# Side-chain substitutions in an antibody against a rubrerythrin domain

A histidine stands among glutamates and aspartates on the helical face of this target, a rubrerythrin diiron-binding domain-containing protein from Chlamydiota. The binder is an antibody Fv. Nothing here is measured: every structure and every effect on binding comes from a model.

Target sequence: MITKKDALDYFNQILKLEEKMALIYHQTIKKISDSSIINKFKRMEQEEHEHADAVQNLKDLLEQYWKD

Starting antibody: VH: QVQLKQSGPGLVAPSQSLSITCTVSGFTLIMADDSWVRQPPGKGLEWLGVILSNGNTNYNSALKSRLTISKDNSKSQVFLKMNSLQSEDTARYYCASRAKSEYDKGYWGQGTSVTVSA VL: DVLMTQSPLSLPVSLGDQASISCRSSQSLVNSNGITYLEWYLQKPGQSPKLLIYKVSNRASGVPNRFSGSGSGTDFTLKISRVEAEDLGVYYCFQNSHFPFTFGGGTKLEIK

Predicted starting complex, target first:
């Protein structure tokens, strides 16, 4: 059976992966001069932030309402 | 090891601007919220503002017109700029960082002592 | 702005005593997402503040279980079950549910 700690650790691992992806997109933009490609990576970075916010909110709800 | 190292001038003339840089190591800022807090000598903590991970900022209501917070995620740096300093702005200025993936850990810089000479 | 009021302003204790610090907000700290973002910090003399408690009752990493937080809505409490010498300093409550974020005025925990 998954424990509360296991579930929270899993969500933290997801958040760490999203941090890495967002940073990759952020740094890659600085190496590109084509504005169309830059805009695509900017959108991808923004989507990682939005997903991270959603995952953080779910993590907060799970932490508060976990039934032992 | 996570470190938040602060730099900036310690002495500021009245009406001048303050700039402090917080350089972060051992920790990525891309998914962090980064705050500035000050503490006048012998007094309590005063929240100045935050830059959220999405880049949005929010500021102390009384100081908003004089404050700018920004960050460079690629360089792991957070910046505070405050204009029109007066003697009541003399304080120790702290940066603090909070990441979604490590929300149970709050990281603080050592503080920068800023004196506004009369 | 949300006003955060702490009591007492000074709390003299003997080592080993239980200590209790109150924080009251001028409005509910329940965020629109249903989560209450109320934190407690300890600042020891000459040091930066350190996070003790987040989201009302969750201990930060490395914080001993003699620290506990409780409360809801507008009324919150930090308890220390057995005060040790290293617990002395100034305790601040902090709300990050509503912009602008605000600190309480502080409570100094000191030896009788």
């Amino acid at each position: 059976m998954i424990t509360k700690k296991d579930a929270l650790d899993y969500f933290n691992q997801i958040l760490k992966l999203e941090e890495k992806m967002a940073l990759i997109y952020h740094q890659t933009i600085k190496k590109i001069s084509d504005s169309s490609i830059i805009n695509k990576f900017k959108r991808m970075e923004q989507e990682e932030h939005e997903h991270a916010d959603a995952v953080q909110n779910l993590k907060d709800l799970l932490e508060q309402y976990w039934k032992d | 090891q996570v470190q938040l190292k602060q730099s900036g001038p310690g002495l500021v003339a009245p009406s001048q601007s303050l700039s402090i840089t917080c350089t972060v190591s051992g920790f990525t800022l891309i998914m962090a919220d980064d705050s500035w807090v000050r503490q006048p000598p012998g007094k309590g903590l005063e929240w100045l503002g935050v830059i959220l991970s999405n880049g949005n900022t929010n500021y102390n209501s009384a100081l908003k017109s004089r404050l700018t917070i920004s960050k460079d995620n690629s360089k792991s740096q957070v910046f505070l700029k405050m204009n029109s300093l007066q003697s009541e702005d003399t304080a120790r200025y702290y940066c603090a960082s909070r990441a979604k993936s490590e929300y149970d850990k709050g990281y603080w810089g050592q503080g920068t002592s800023v004196t506004v000479s009369a | 702005d949300v006003l955060m009021t702490q009591s007492p302003l000074s709390l003299p204790v003997s080592l080993g005593d239980q200590a209790s610090i109150s924080c009251r907000s001028s409005q509910s700290l329940v965020n629109s997402n249903g989560i209450t973002y109320l934190e407690w910090y300890l600042q020891k003399p000459g040091q930066s503040p350190k996070l003790l408690i987040y989201k009302v009752s969750n201990r930060a990493s490395g914080v001993p279980n003699r620290f506990s937080g409780s409360g809801s809505g507008t009324d919150f409490t930090l308890k220390i079950s057995r005060v040790e010498a290293e617990d002395l300093g100034v305790y601040y409550c902090f709300q990050n549910s509503h912009f602008p974020f605000t600190f309480g005025g502080g409570t100094k925990l000191e030896i009788k």

That histidine is His49. Antibody residues are marked heavy or light and numbered sequentially along each chain; unmarked residues are the target's. Each candidate modifies the incumbent, the best design so far, and is compared with it.

## Heavy Asn54 to Asp, light Lys55 to Glu

Heavy Asn54 grazes His49, while light Lys55 forms salt bridges with Asp60 and Glu63. What if both become acidic?

Prediction: The candidate binds far worse, and no reliable pose emerges. A likely cause is repulsion, since light Glu55 would face two carboxylates, though heavy Asp54 may contribute.

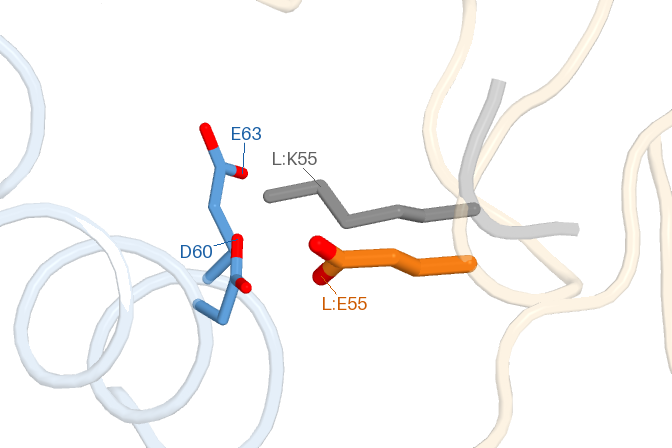
Light Lys55 to Glu near Asp60 and Glu63, with the old side chain gray, the new one orange and target residues blue. Throughout, dashed lines are the polar contacts of just the one model drawn; a bond that most other predictions lack is treated as absent in the text.

## Heavy Asn54 to Arg, heavy Tyr103 to Val

Heavy Asn54 brushes His49, and heavy Tyr103 only skims Gln56 and Lys59. How do arginine and valine compare?

Prediction: Binding is about the same, so the incumbent stays. Heavy Arg54 lies against His49 and Glu50 and pairs with Asp53, while heavy Val103 remains peripheral. Heavy Ser101 loses its hydrogen bond to Glu19, which may offset the gains.

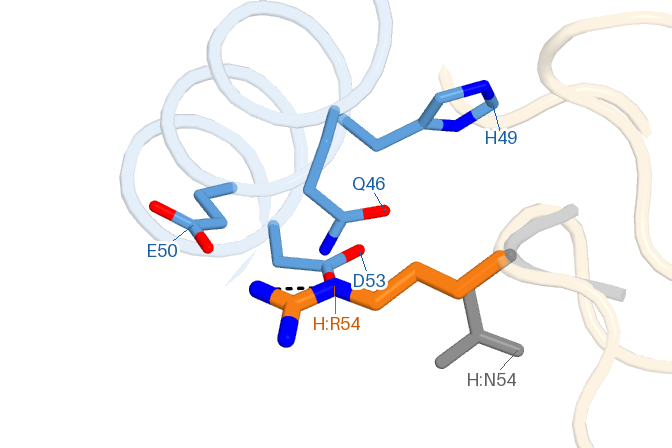
Heavy Asn54 to Arg, with Gln46, His49, Glu50 and Asp53.

## Heavy Ile30 to Val, light Tyr37 to Arg

Heavy Ile30 rests on Glu19, Ala22, Leu23 and His26, and light Tyr37 hydrogen-bonds to Asp60. What follows from shortening the first and charging the second?

Prediction: The effect is negative, and the pose is uncertain. Valine may cover the helix less well, or arginine may fit poorly despite complementing the charge of Asp60.

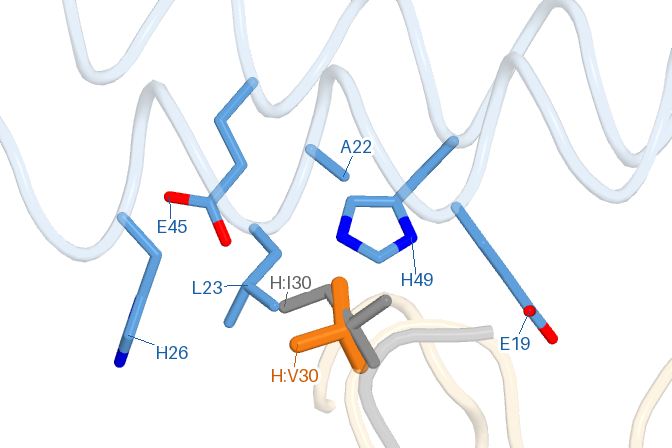
Heavy Ile30 to Val, with Glu19, Ala22, Leu23 and His26.

## Heavy Lys100 to Ser, heavy Ser101 to Tyr

Heavy Lys100 contacts Leu15, Ala52 and Gln56 and forms a salt bridge with Asp53. Heavy Ser101 touches Leu15 and Lys16 and hydrogen-bonds to Glu19. What happens when the bulk shifts one position along this loop?

Prediction: This candidate binds more weakly. Heavy Tyr101 keeps the Glu19 bond and reaches Asn12, but heavy Ser100 retains only Gln56 and a backbone bond to Lys59. Losing the lysine's charge and long nonpolar stem probably outweighs the added ring.

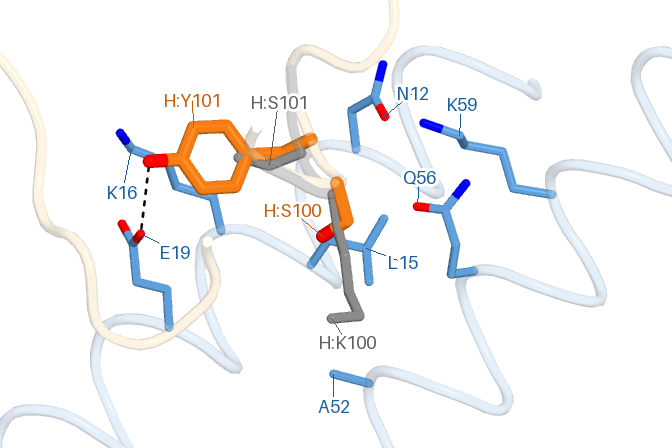
Heavy Lys100 to Ser and Ser101 to Tyr, with Leu15, Glu19, Ala52 and Gln56.

## Heavy Asn54 to Lys, heavy Tyr103 to Phe

Both original residues are marginal, heavy Asn54 beside His49 and heavy Tyr103 beside Gln56 and Lys59. What do lysine and phenylalanine do here?

Prediction: The pair is harmless but no improvement, and is not kept. Heavy Lys54 meets His49 and Glu50 and bridges to Asp53, while heavy Phe103 hardly engages. Heavy Lys100 already pairs with Asp53, so a second cation may add little.

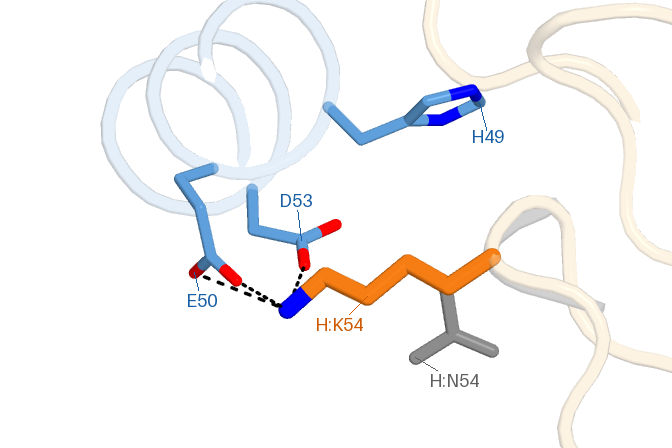
Heavy Asn54 to Lys, with His49, Glu50 and Asp53.

## Heavy Thr28 to Tyr, light Ile35 to Leu

Heavy Thr28 touches Glu19, and light Ile35 sits against Asp60 and Leu61. How does the antibody fare with a ring at one and shifted branching at the other?

Prediction: It binds better and becomes the incumbent. Heavy Tyr28 extends to Leu23 and light Leu35 to Gln64, although heavy Ser101 loses its Glu19 bond. Wider coverage at both ends of the site is a plausible reason, with neither substitution isolated.

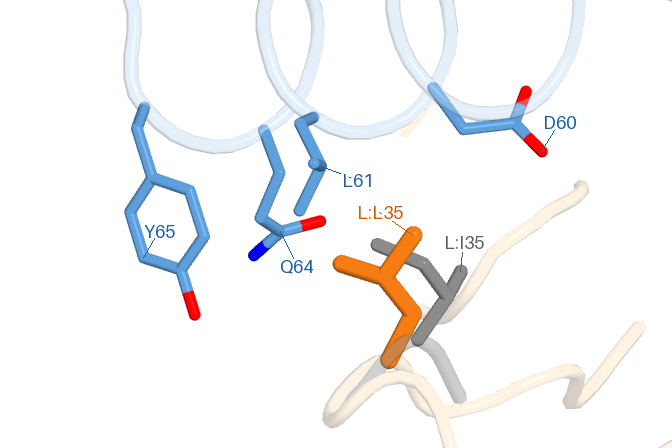
Light Ile35 to Leu, with Asp60, Leu61, Gln64 and Tyr65.

## Heavy Met31 to Leu, heavy Asn54 to Leu

Heavy Met31 nestles among Glu18, Glu19, Glu48, His49 and Ala52, and heavy Asn54 just reaches His49. What does leucine at both positions bring?

Prediction: The effect is strongly negative. Heavy Leu54 leans on His49, while heavy Leu31 gains Ala22 but loses Glu48 and Ala52. Heavy Lys100 also lets go of Leu15, Gln56 and Lys59. Leucine may be too short to span the space between helices.

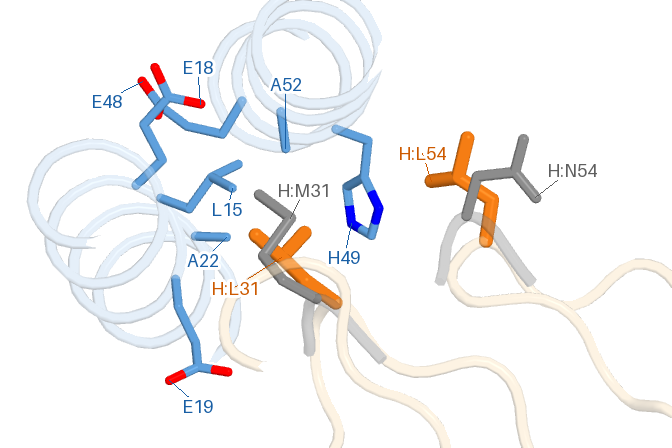
Heavy Met31 to Leu and Asn54 to Leu, with Glu18, Glu19, Ala22, Glu48, His49 and Ala52.

## Heavy Met31 to Phe, light Asn58 to Arg

Heavy Met31 spans from Glu18 and Glu19 to Glu48, His49 and Ala52, while light Asn58 touches Glu63. What comes of enlarging both?

Prediction: Binding is weaker. Heavy Phe31 keeps methionine's contacts and adds Ala22, and light Arg58 touches Glu63 without forming a salt bridge. These contacts do not explain the decline, though light Asn33 loses its hydrogen bond to Asn57.

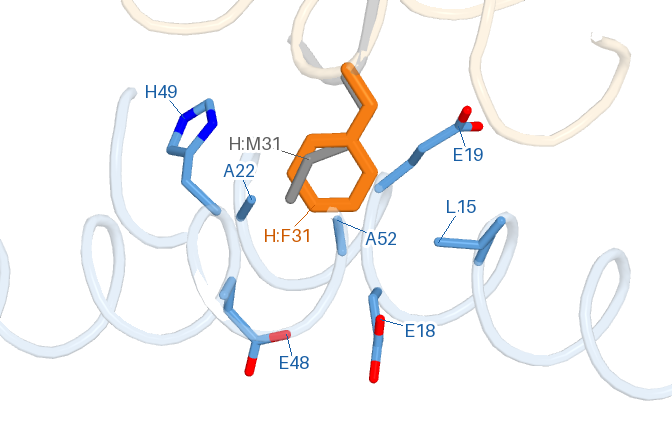
Heavy Met31 to Phe, with Glu18, Glu19, Ala22, Glu48, His49 and Ala52.

## Heavy Ser53 to Arg, heavy Tyr103 to His

Heavy Ser53 makes glancing contact with His49 and Asp53, as heavy Tyr103 does with Gln56 and Lys59. How are arginine and histidine received?

Prediction: Together they are very harmful, leaving no dependable pose. Other replacements for heavy Tyr103 appear tolerated, so crowding by heavy Arg53 is the likelier cause.

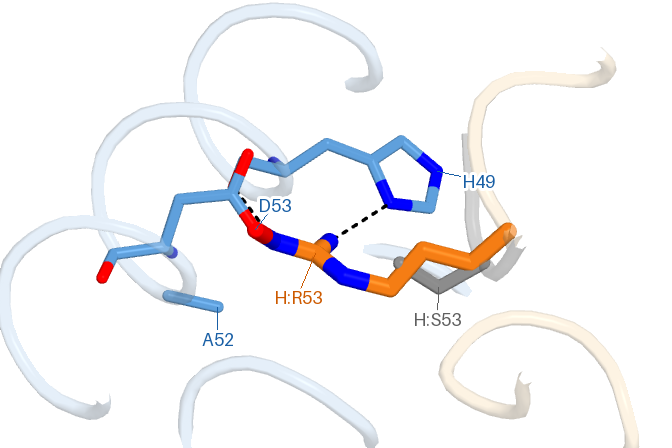
Heavy Ser53 to Arg, with His49, Ala52 and Asp53.

## Heavy Ser101 to Thr, light Tyr54 to Arg

Heavy Ser101 touches Leu15 and Lys16, and light Tyr54, in the framework, lies against Glu63 and hydrogen-bonds to it. What do an extra methyl and a positive charge do?

Prediction: The candidate binds more tightly, and both substitutions carry forward. Heavy Thr101 keeps the same neighbors, light Arg54 forms a salt bridge with Glu63, and light Leu35 now reaches Tyr65. Better charge pairing at this acidic end may be responsible, though threonine could share the credit.

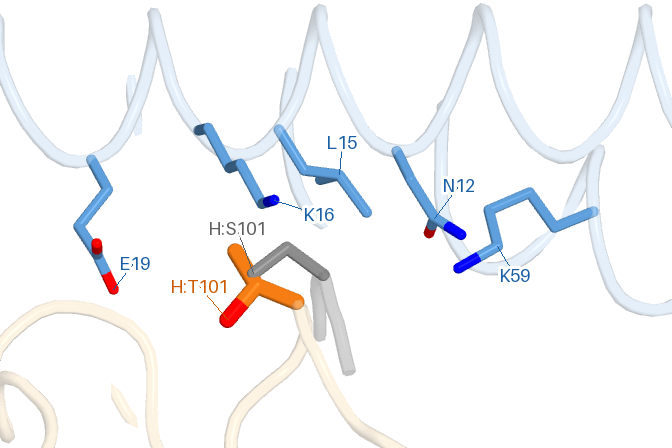
Heavy Ser101 to Thr, with Leu15, Lys16 and Glu19.

## Heavy Ile30 to Val, heavy Ser53 to Tyr, light Tyr37 to Phe

Heavy Ile30 now contacts Ala22 and His26, heavy Ser53 grazes His49 and Asp53, and light Tyr37 hydrogen-bonds to Asp60. What results from changing all three?

Prediction: Binding is much worse. Heavy Val30 trades Ala22 for Leu23, heavy Tyr53 presses on His49, and light Phe37 has no lasting target contact. Both the missing hydroxyl and the bulk beside His49 are plausible causes.

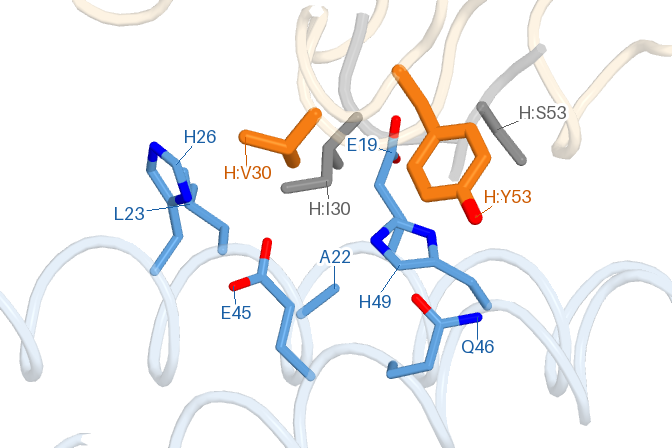
Heavy Ile30 to Val and Ser53 to Tyr, with Ala22, Leu23, His26 and His49.

## Heavy Ser53 to Tyr, light Asn33 to Phe

Heavy Ser53 sits at the edge of His49 and Asp53, and light Asn33 hydrogen-bonds to Asn57. What if both become aromatic?

Prediction: The effect is sharply negative, with no trustworthy pose. Phenylalanine cannot make the Asn57 bond, and a large residue at heavy position 53 may again obstruct the fit.

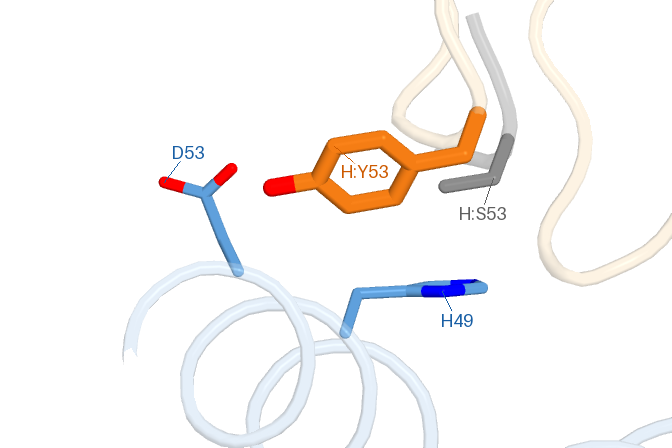
Heavy Ser53 to Tyr, with His49 and Asp53.

## Light Leu35 to Ala, light Tyr37 to Gly

Light Leu35 covers Asp60, Leu61, Gln64 and Tyr65, while light Tyr37 rests on Asp60 and hydrogen-bonds to it. What does trimming both do?

Prediction: The antibody binds far more weakly. Neither small residue holds a target contact, and light Asn33 and light Lys55 lose hydrogen bonds too. The two larger side chains probably seat this loop against the helix.

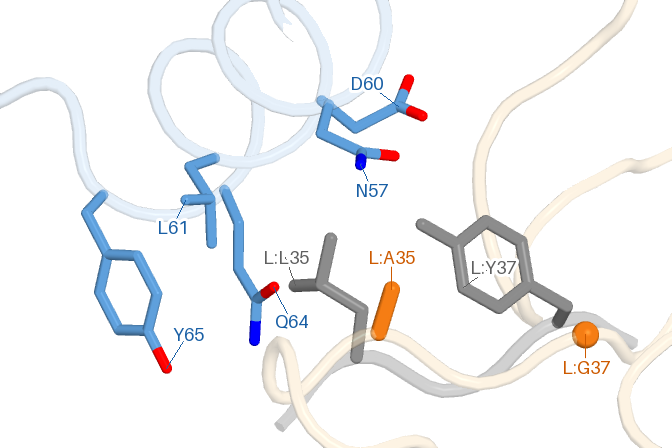
Light Leu35 to Ala and Tyr37 to Gly, with Asp60, Leu61, Gln64 and Tyr65.

## Heavy Met31 to Phe, heavy Ser53 to Ala

Heavy Met31 lies among Glu18, Glu19, Glu48, His49 and Ala52, and heavy Ser53 skims His49 and Asp53. How does a ring at the first combine with a smaller second?

Prediction: The pair is helpful and joins the incumbent. Heavy Phe31 adds Ala22, heavy Ala53 just brushes His49, and heavy Lys100 regains its backbone bond to Lys59 while losing Leu15. The earlier Phe31 candidate fares worse, so any benefit from the ring seems to depend on the accompanying substitutions.

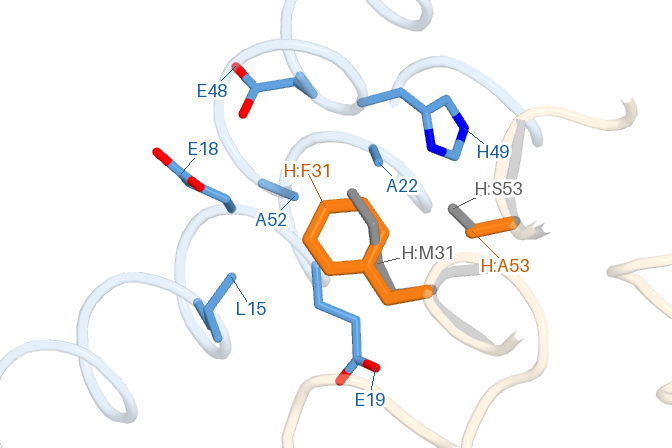
Heavy Met31 to Phe and Ser53 to Ala, with Glu18, Glu19, Ala22, Glu48, His49 and Ala52.

## Heavy Asp104 to Asn, light Arg54 to Tyr

Heavy Asp104 has no persistent target contact, and light Arg54 pairs with Glu63. What follows from neutralizing both?

Prediction: This is very harmful. Heavy Asn104 stays off the target, and light Tyr54 offers Glu63 a hydrogen bond in place of the salt bridge. Light Leu35, light Tyr37 and light Lys55 each lose a contact, suggesting that arginine helps anchor the light chain.

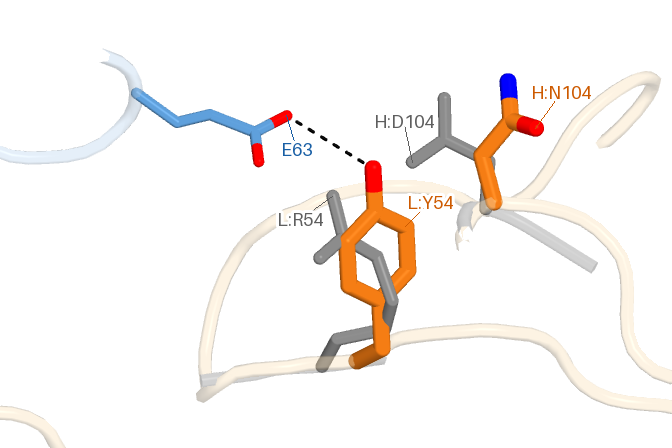
Light Arg54 to Tyr and heavy Asp104 to Asn, with Glu63.

## Heavy Tyr28 to His, heavy Asn54 to Tyr

Heavy Tyr28 lies across Glu19 and Leu23, and heavy Asn54 now rests on His49. How do histidine and tyrosine perform there?

Prediction: The candidate binds much worse. Heavy His28 keeps both neighbors and adds a backbone bond to Glu19, and heavy Tyr54 contacts Gln46 and His49. However, heavy Asn73 loses His26 and heavy Ser74 loses its bond to Lys30, so the new ring beside His49 may displace the heavy chain.

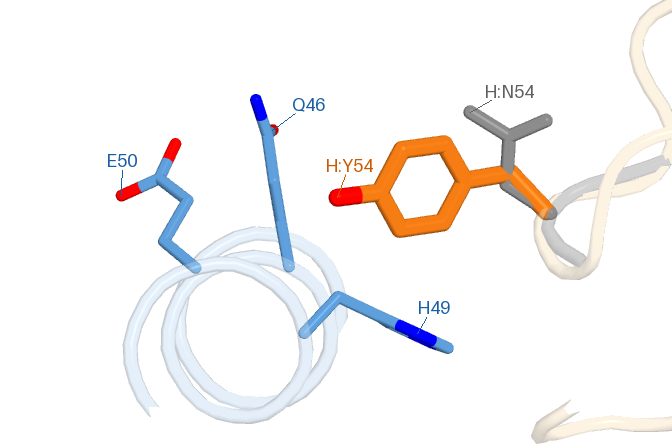
Heavy Asn54 to Tyr, with Gln46, His49 and Glu50 and the old antibody laid onto the new pose.

## Heavy Asp104 to Asn, heavy Gly106 to Pro, light Phe99 to Leu

None of the three original residues touches the target steadily. What do these substitutions in the third loop of each chain do?

Prediction: The effect is positive, and all three are kept. Among the new residues only heavy Asn104 reaches the target, grazing Gln56. Heavy Thr101 gains a hydrogen bond to Glu19 and heavy Lys100 recovers Leu15, although light Lys55 loses its Asp60 salt bridge. The cause is probably indirect, perhaps a stiffer loop or less negative charge near an acidic surface.

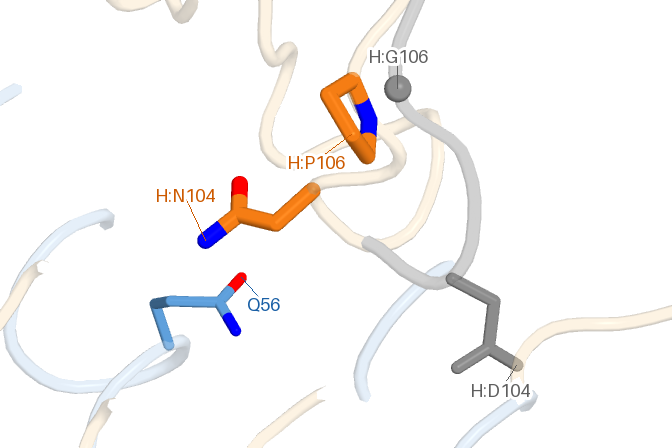
Heavy Asp104 to Asn and Gly106 to Pro, with Gln56 and the old antibody laid onto the new pose.

## The resulting antibody

The last candidate is the best overall, predicted to bind far better than the start and with a confidently modelled interface. It carries heavy Tyr28, Phe31, Ala53, Thr101, Asn104 and Pro106, plus light Leu35, Arg54 and Leu99.

Final antibody: VH: QVQLKQSGPGLVAPSQSLSITCTVSGFYLIFADDSWVRQPPGKGLEWLGVILANGNTNYNSALKSRLTISKDNSKSQVFLKMNSLQSEDTARYYCASRAKTEYNKPYWGQGTSVTVSA VL: DVLMTQSPLSLPVSLGDQASISCRSSQSLVNSNGLTYLEWYLQKPGQSPKLLIRKVSNRASGVPNRFSGSGSGTDFTLKISRVEAEDLGVYYCFQNSHLPFTFGGGTKLEIK

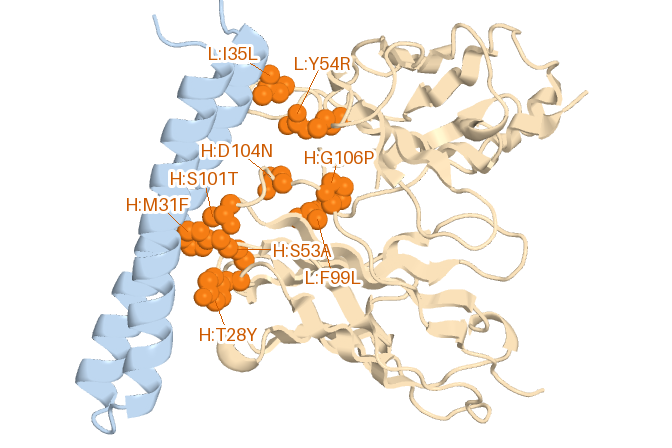
The final complex, with the target pale blue, the antibody pale orange and side chains that differ from the start as orange spheres.

## What does this target want from a binder?

The predictions favor substantial nonpolar side chains against the helices: heavy Tyr28 and Ile30 around Leu23 and His26, heavy Phe31 between Glu19 and His49, and light Leu35 over Leu61 and Tyr65. They favor cations facing particular acids, with heavy Lys100 at Asp53 and light Arg54 and Lys55 at Glu63. Hydrogen bonds complete the interface, from light Asn33 to Asn57, light Tyr37 to Asp60, heavy Thr101 to Glu19, and heavy Tyr103 to Asp9 and Asn12.

Beside His49, the predictions favor a small residue at heavy position 53 and show no gain from a cation at heavy position 54. They disfavor bulky nonpolar residues at either, an acid facing Asp60 and Glu63, shortening heavy Ile30 or Lys100, and stripping light Leu35 or Tyr37. Because substitutions always come in combination, each preference remains an inference.